Student: The target is the carrier domain of AM-toxin synthetase AMT1 from Alternaria alternata.

Target sequence: APDSVIARQLQGIWAQVLHVDPLAIGMDDSFFALGGDSIAAIRLVREARQTFSIGLTVADIFSFPSLGALAAIAKVIP

Starting antibody Fv: VH: EVQLVESGGGLVQPGGSLRLSCAASGFTIRNYEISWVRQAPGKGLEWVASIIPKIGITDYADSVKGRFTISADTSKNTAYLQMNSLRAEDTAVYYCARFNYKIFAFDLWGQGTLVTVSS VL: DIQMTQSPSSLSASVGDRVTITCRASQDIDNLLAWYQQKPGKAPKLLIYSASNLQSGVPSRFSGSGSGTDFTLTISSLQPEDFATYYCQQFDYLPLTFGQGTKVEIK

In silico complex, binder last:
Amino acid sequence: APDSVIARQLQGIWAQVLHVDPLAIGMDDSFFALGGDSIAAIRLVREARQTFSIGLTVADIFSFPSLGALAAIAKVIP
Amino acid sequence: EVQLVESGGGLVQPGGSLRLSCAASGFTIRNYEISWVRQAPGKGLEWVASIIPKIGITDYADSVKGRFTISADTSKNTAYLQMNSLRAEDTAVYYCARFNYKIFAFDLWGQGTLVTVSS
Amino acid sequence: DIQMTQSPSSLSASVGDRVTITCRASQDIDNLLAWYQQKPGKAPKLLIYSASNLQSGVPSRFSGSGSGTDFTLTISSLQPEDFATYYCQQFDYLPLTFGQGTKVEIK
Repeated sequence: APDSVIARQLQGIWAQVLHVDPLAIGMDDSFFALGGDSIAAIRLVREARQTFSIGLTVADIFSFPSLGALAAIAKVIP
Repeated sequence: EVQLVESGGGLVQPGGSLRLSCAASGFTIRNYEISWVRQAPGKGLEWVASIIPKIGITDYADSVKGRFTISADTSKNTAYLQMNSLRAEDTAVYYCARFNYKIFAFDLWGQGTLVTVSS
Repeated sequence: DIQMTQSPSSLSASVGDRVTITCRASQDIDNLLAWYQQKPGKAPKLLIYSASNLQSGVPSRFSGSGSGTDFTLTISSLQPEDFATYYCQQFDYLPLTFGQGTKVEIK
């Protein structure tokens, strides 16, 4: 289960974008193993910025595809 | 004017139930995280529960998990806290607060509603 | 859980004094810390966010500093209206946790 505030926010976005139960998404789960693709990654980046002011790129998701790893590099943008 | 207004507090017996409301005006709760924070008489602040209405994520303090349910009705611009199986230690003023994602802080608080759990 | 420990628990000071309140987190929370002021019978009011940023409408005599585990709230020249209890809160990890509070009394 996610223990950081940003990891919980991203868990919610992943659930919305991937159409899965957020409680089924753990810190070590891969975005792509849960059914994510390039289009879903674009939606994730957009939702993260619009809803939570989190700055991510599609490249970040490919480089850090687990929930925990992605959360660790995510930053709030002003 | 931007504000949060809590209601629904009162006196209830142990084991009873109570539903608190947190009505927002001047902003749309769908764009924010809404939390309940409580303060027992003469004590400090304790986070209770949070909801992100846009995506439906909820979180609870261990002390209330399984007994309390936070929810939101975006059409009424209102969040709720359903409190079941109330205990004496749940006696507190309950505040709702708005979490602002850009600053990572509670930037708006209601005035609170008192819940007293007593035989 | 992250424990937030404030020092002192209470203090008395005169108008014009410089007042310093500290907050220590049990683990690194970066700068994800806020300071609140609460007057008797009132809701908390945000003073400082992200450890050092002054919230709009808050007098410039309030300032915050620190990162990691050690944080400070300073009131540069205490005023009668600053009689209140001050809380720090971390936002890095769930559960969200507050310091136990520091009560500031004006002599």

Tutor: All structures and binding outcomes here are computer predictions, not measurements.

Student: Numbering each chain sequentially, what does VL Asp92 to Ser do?

Tutor: Asp92 makes a backbone-to-backbone hydrogen bond with the target's Val5. The replacement is predicted to improve binding, and this variant becomes the current lead. Serine keeps that bond, so the acidic side chain seems unnecessary. Elsewhere, VH Ile57 and VH Asp59 gain packing on target Arg8, while VH Lys54 loses its salt bridge to target Glu47. These mixed shifts don't clearly explain the result.

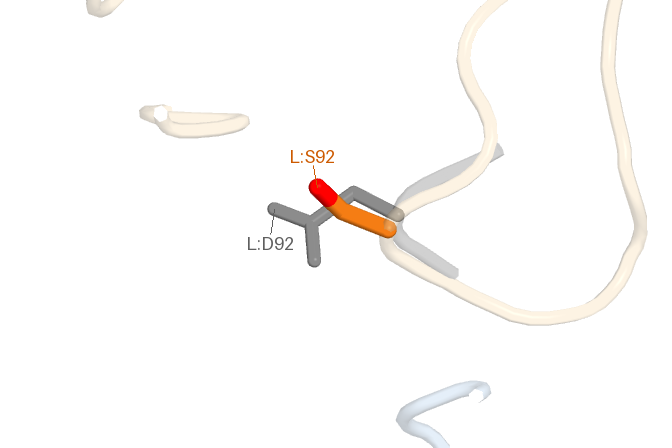
VL Asp92 to Ser, with the old side chain gray and the new one orange; target residues would be blue, but none is close enough to draw. Throughout, dashed lines are the polar contacts of just the one model drawn; the text counts only contacts that most of the models share.

Student: What about VH Phe104 to Ile with VL Phe91 to Leu?

Tutor: Phe104 rests against the target's Val5, Ile6 and Val76, and Phe91 just grazes Val5. Predicted affinity is lower. Leu91 still grazes Val5, but Ile104 holds only Val76, probably because it cannot span that hydrophobic patch.

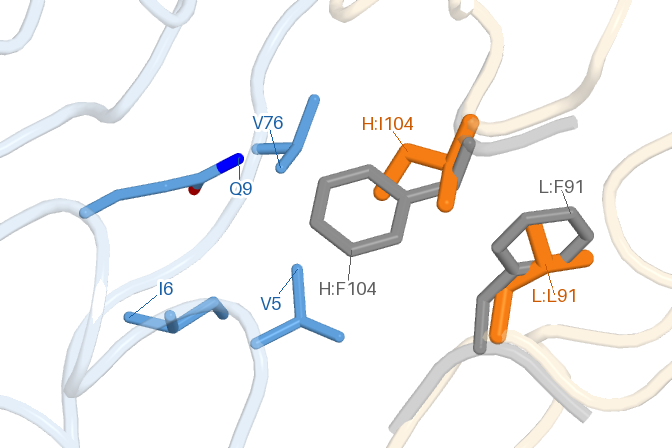
VH Phe104 to Ile and VL Phe91 to Leu, beside target Val5, Ile6, Gln9 and Val76.

Student: And VH Thr58 to Ile, VH Tyr101 to Phe and VL Leu32 to Tyr?

Tutor: Thr58 has a backbone hydrogen bond with target Arg8, Tyr101 lies against target Phe52, and Leu32 has no stable contact. The result is a predicted gain, so all three enter the current lead. Ile58 keeps the bond, and Phe101 adds target Gln9 and Thr51. Tyr32 reaches target Ile6 and Val76, hydrogen bonding to the latter's backbone. The VH Lys54 salt bridge also returns. Broader aromatic packing may help, though no single replacement can take the credit.

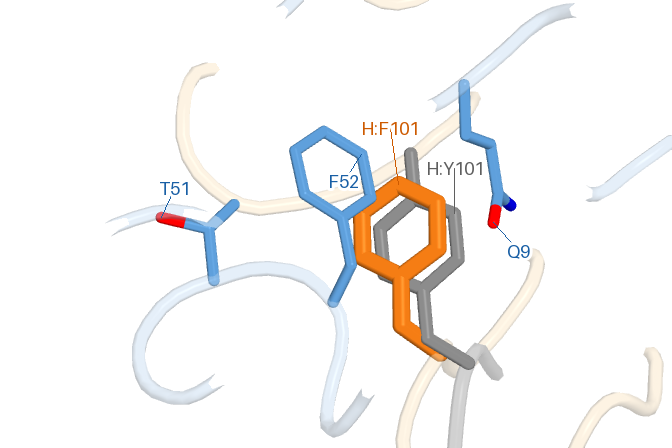
VH Tyr101 to Phe, with target Gln9, Thr51 and Phe52.

Student: How does VH Phe104 to Leu fare alongside VL Tyr93 to His?

Tutor: Phe104 covers the target's Val5, Ile6 and Val76, while Tyr93 leans on its Asp3 and Ser4. This pair is predicted to impair binding severely. His93 retains both neighbours, but Leu104 keeps only Val76, which again suggests that the patch needs the broad ring.

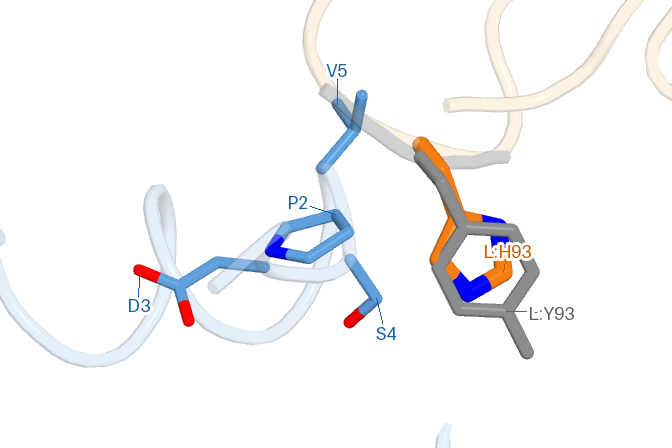
VL Tyr93 to His, near target Pro2, Asp3, Ser4 and Val5.

Student: What happens with VH Ile29 to Val?

Tutor: Ile29 has no lasting contact with the target. Predicted affinity is essentially unchanged, and the current lead stays. Valine makes no stable contact either, so trimming one carbon here probably matters little.

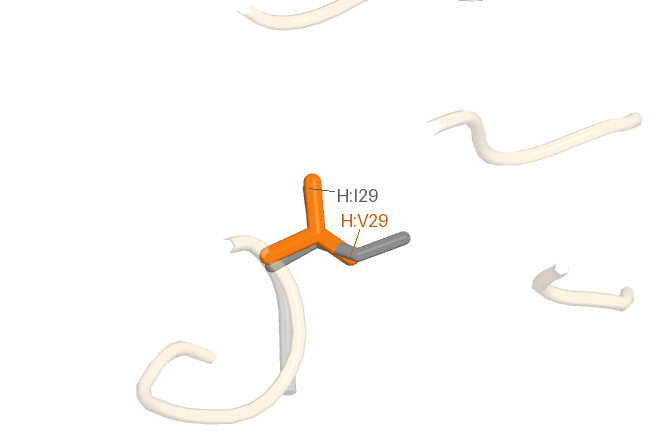
VH Ile29 to Val, with no target residue near enough to draw.

Student: Suppose we combine VH Phe99 to Asn, VL Leu94 to Gly and VL Leu96 to Val?

Tutor: Leu94 nestles against target Val5 and Arg8 and shares a backbone hydrogen bond with target Asp3. Phe99 and Leu96 only brush the target's Gln9 and Val5, respectively. There is a large predicted loss. Gly94 gives up the bond and the firm packing, and the other two lose their light contacts. Removing so much hydrophobic bulk probably leaves Val5 poorly enclosed.

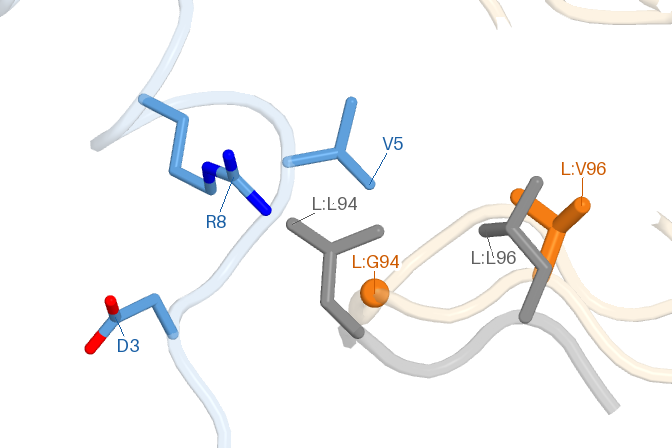
VL Leu94 to Gly and VL Leu96 to Val, around target Asp3, Val5 and Arg8.

Student: What of VH Asp59 to Asn together with VL Asp30 to Asn?

Tutor: Both form salt bridges, Asp59 with target Arg8 and Asp30 with target Lys75. Predicted affinity falls. Asn59 still hydrogen bonds to Arg8 and lies against it, while Asn30 loses contact. A neutral amide resembles aspartate in shape, so the missing charge is the likely cause, at one site or both.

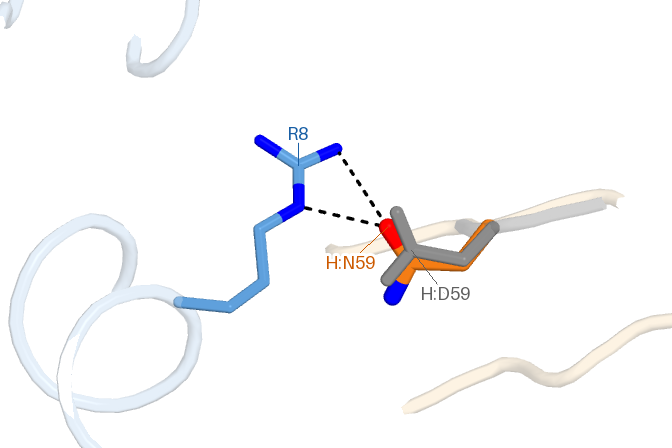
VH Asp59 to Asn, facing target Arg8.

Student: And VL Tyr32 to Glu?

Tutor: Tyr32 sits on the target's Ile6 and Val76 and bonds to the Val76 backbone. The replacement is predicted to impair binding. Glutamate merely skims Ile6, presumably because a flexible, charged side chain covers these greasy residues poorly.

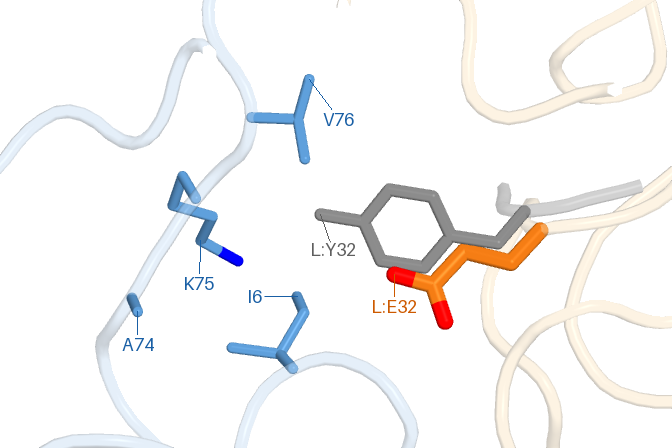
VL Tyr32 to Glu, beside target Ile6, Ala74, Lys75 and Val76.

Student: What does VH Ile57 to Glu do?

Tutor: Ile57 fits against target Arg8, Gly12 and Pro22. Predicted affinity is far lower, and no reliable bound arrangement emerges. Although arginine is nearby, the glycine and proline offer a largely nonpolar surface, where burying a charge is probably costly.

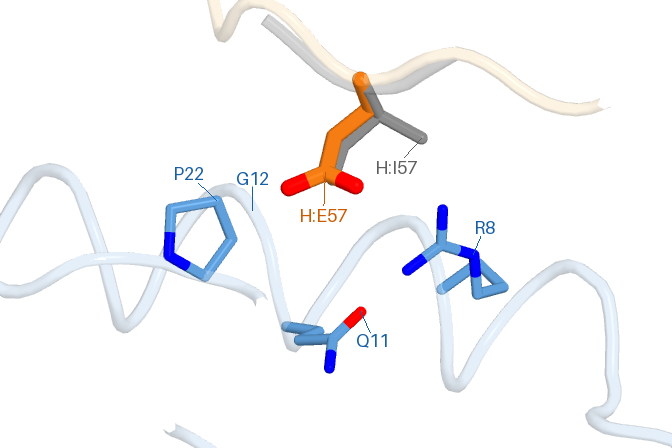
VH Ile57 to Glu, laid onto the earlier design's pose, with target Arg8, Gln11, Gly12 and Pro22.

Student: How about VH Phe101 to Lys?

Tutor: The ring contacts the target's Gln9, Thr51 and Phe52. Lysine brings a large predicted loss. It keeps Thr51 and Phe52 and even hydrogen bonds to the target backbone at Gln50 and Thr51, but lets go of Gln9. Those new bonds apparently cannot make up for a flat, hydrophobic ring.

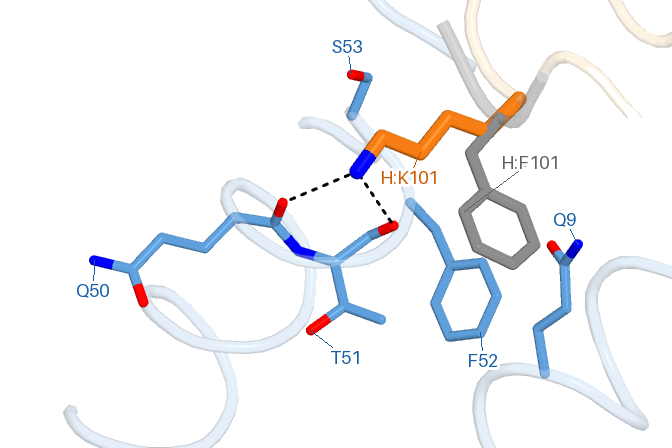
VH Phe101 to Lys, among target Gln9, Gln50, Thr51, Phe52 and Ser53.

Student: What follows from VH Phe104 to Leu, VL Tyr32 to Gln and VL Tyr93 to Pro?

Tutor: Phe104 and Tyr32 share target Ile6 and Val76, Phe104 also covers target Val5, and Tyr93 meets target Asp3 and Ser4. The combination is predicted to impair binding greatly. Its position on the target is too uncertain to assign contacts. Losing three rings may strip too much packing, and proline could also distort the loop.

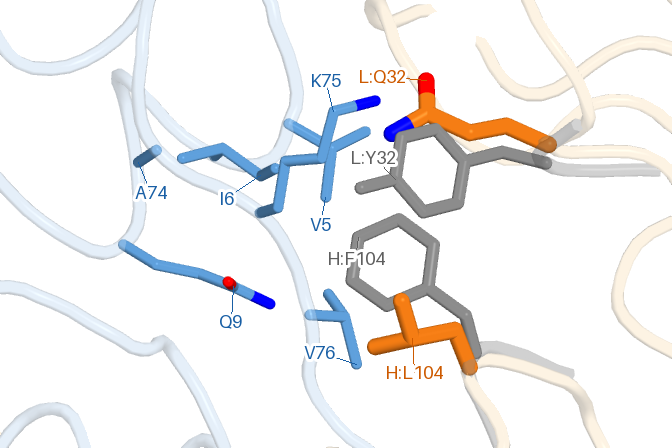
VH Phe104 to Leu and VL Tyr32 to Gln, laid onto the earlier design's pose, with target Val5, Ile6, Gln9 and Val76.

Student: And VH Asp59 to Gly, VL Tyr32 to Ile and VL Leu94 to Phe?

Tutor: On the target, Asp59 pairs with Arg8, Tyr32 holds Ile6 and Val76, and Leu94 engages Asp3, Val5 and Arg8. Predicted affinity drops steeply, with no dependable placement of the antibody. Glycine cannot form the salt bridge, isoleucine lacks tyrosine's hydroxyl, and phenylalanine may crowd its site, but their effects cannot be separated.

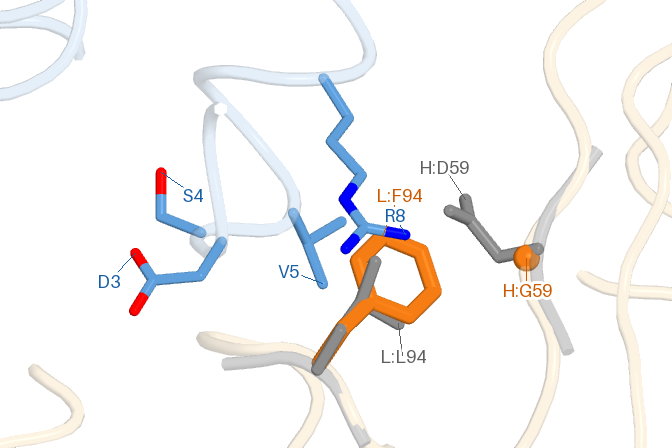
VL Leu94 to Phe and VH Asp59 to Gly, with target Asp3, Ser4, Val5 and Arg8.

Student: What if VH Phe104 to Leu comes with VL Tyr32 to Gly?

Tutor: These two rings jointly cover the target's Val5, Ile6 and Val76. The predicted loss is large. Leu104 reaches only Val76 and Gly32 makes no stable contact, so that patch is probably left mostly bare.

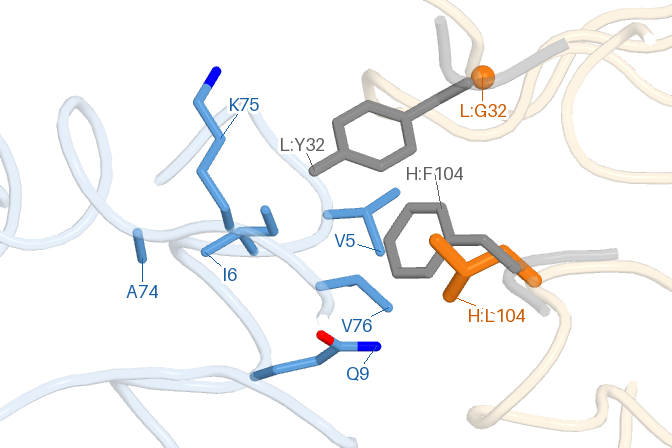
VH Phe104 to Leu and VL Tyr32 to Gly, near target Val5, Ile6, Gln9 and Val76.

Student: What about VH Ile55 to Ser?

Tutor: Ile55 tucks against target Gln9, Gly12 and Phe52. Predicted affinity is much lower. Serine holds none of them, and even the salt bridge from VL Asp30 to target Lys75 disappears. Glycine leaves a hollow on a helix, which isoleucine likely fills and a small polar residue cannot.

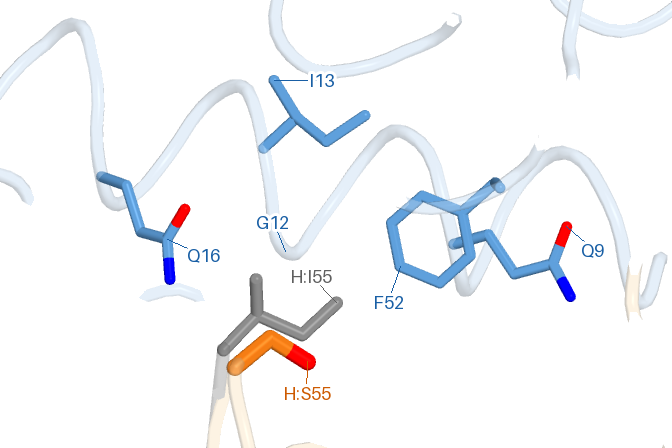
VH Ile55 to Ser, with target Gln9, Gly12, Ile13, Gln16 and Phe52.

Student: And VH Ile55 to Asn with VL Leu94 to Asn?

Tutor: Ile55 occupies that spot by target Gly12, while Leu94 meets target Asp3, Val5 and Arg8. This variant is predicted to impair binding heavily, and no trustworthy complex results. Asparagine is near the original residues in size, so its polarity is the likelier problem.

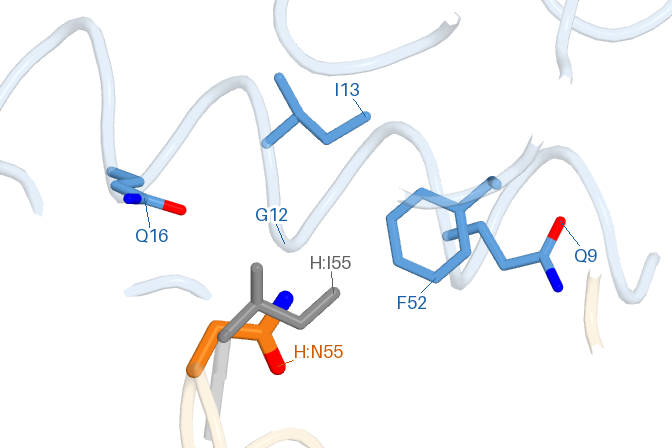
VH Ile55 to Asn, with target Gln9, Gly12, Ile13, Gln16 and Phe52.

Student: How do VH Ile52 to Leu, VH Phe101 to Ala and VL Tyr93 to Ile turn out?

Tutor: Ile52 touches the target's Phe52, Phe101 its Gln9, Thr51 and Phe52, and Tyr93 its Asp3 and Ser4. Together they give a large predicted loss. Leu52 keeps its contact, but Ala101 retains only Phe52 and Ile93 only Asp3. The reduced coverage from losing two rings is a plausible cause.

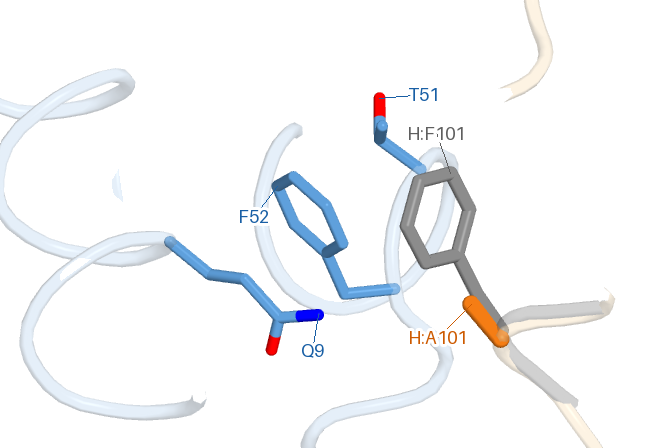
VH Phe101 to Ala, beside target Gln9, Thr51 and Phe52.

Student: What about VH Ile55 to Val, VL Asp30 to Tyr and VL Ser92 to Gly?

Tutor: Ile55 contacts target Gln9, Gly12 and Phe52, Asp30 pairs with target Lys75, and Ser92 bonds through its backbone to target Val5. Predicted affinity is lower. Gly92 keeps its bond, but Val55 misses Gln9, Tyr30 finds no steady partner, and VL Tyr32 slips off target Val76. The lost salt bridge and thinner packing may both contribute.

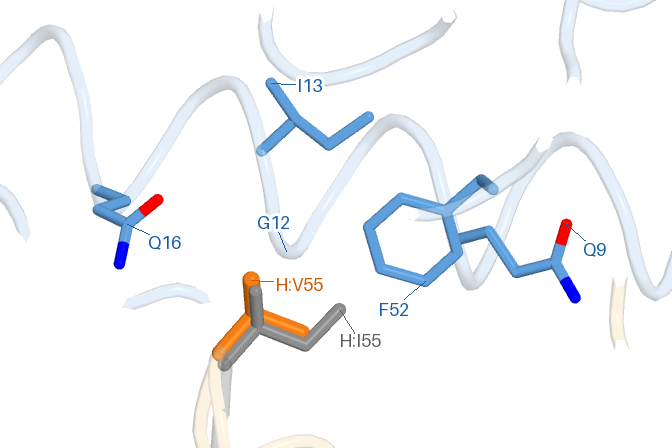
VH Ile55 to Val, with target Gln9, Gly12, Ile13, Gln16 and Phe52.

Student: And VH Glu33 to Gln with VH Lys54 to Arg?

Tutor: Glu33 is in slight contact with target Gln9. Lys54 has a salt bridge to target Glu47, a hydrogen bond to target Thr51 and a backbone hydrogen bond with target Gln16. The pair is predicted to improve binding and is carried into the current lead. Gln33 makes no stable contact, while Arg54 preserves all three interactions and adds packing on Thr51. Arginine's broad, flat tip may fit better, though removing the Glu33 charge could also contribute.

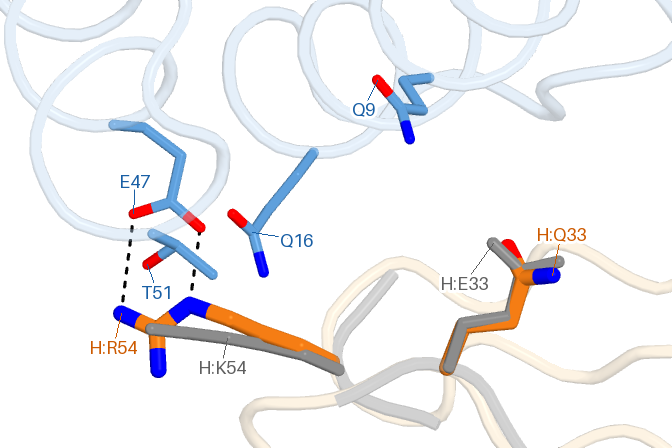
VH Lys54 to Arg and VH Glu33 to Gln, with target Gln9, Gln16, Glu47 and Thr51.

Student: Which design is best overall?

Tutor: That last variant, with a large predicted gain over the start and a confidently modelled interface. It carries VH Gln33, Arg54, Ile58 and Phe101, plus VL Tyr32 and Ser92.

Final sequence: VH: EVQLVESGGGLVQPGGSLRLSCAASGFTIRNYQISWVRQAPGKGLEWVASIIPRIGIIDYADSVKGRFTISADTSKNTAYLQMNSLRAEDTAVYYCARFNFKIFAFDLWGQGTLVTVSS VL: DIQMTQSPSSLSASVGDRVTITCRASQDIDNYLAWYQQKPGKAPKLLIYSASNLQSGVPSRFSGSGSGTDFTLTISSLQPEDFATYYCQQFSYLPLTFGQGTKVEIK

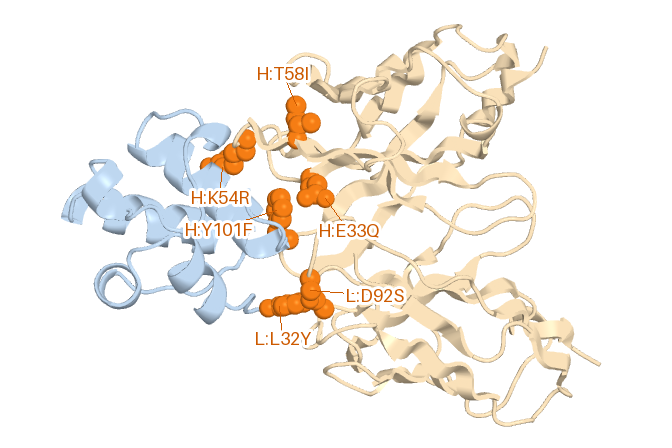
The whole final complex, with the target pale blue, the binder pale orange and side chains that differ from the start as orange spheres.

Student: So what does this target want from a binder?

Tutor: The predictions favor broad hydrophobic coverage supported by complementary charges. Aromatic rings suit VH Phe104 and VL Tyr32, over the target patch of Val5, Ile6 and Val76, and VH Phe101, against target Thr51 and Phe52. Bulky aliphatic side chains suit VH Ile55 and Ile57, around target Gly12, and VL Leu94, by target Val5 and Arg8.

For charge, they favor VH Asp59 opposite target Arg8, VL Asp30 opposite target Lys75, and VH Arg54 opposite target Glu47. VH position 58 and VL position 92 bond through their backbones and appear more tolerant.

They disfavor shrinking the rings, neutralizing both aspartates, and putting polar or charged side chains at the hydrophobic positions, even when new hydrogen bonds form.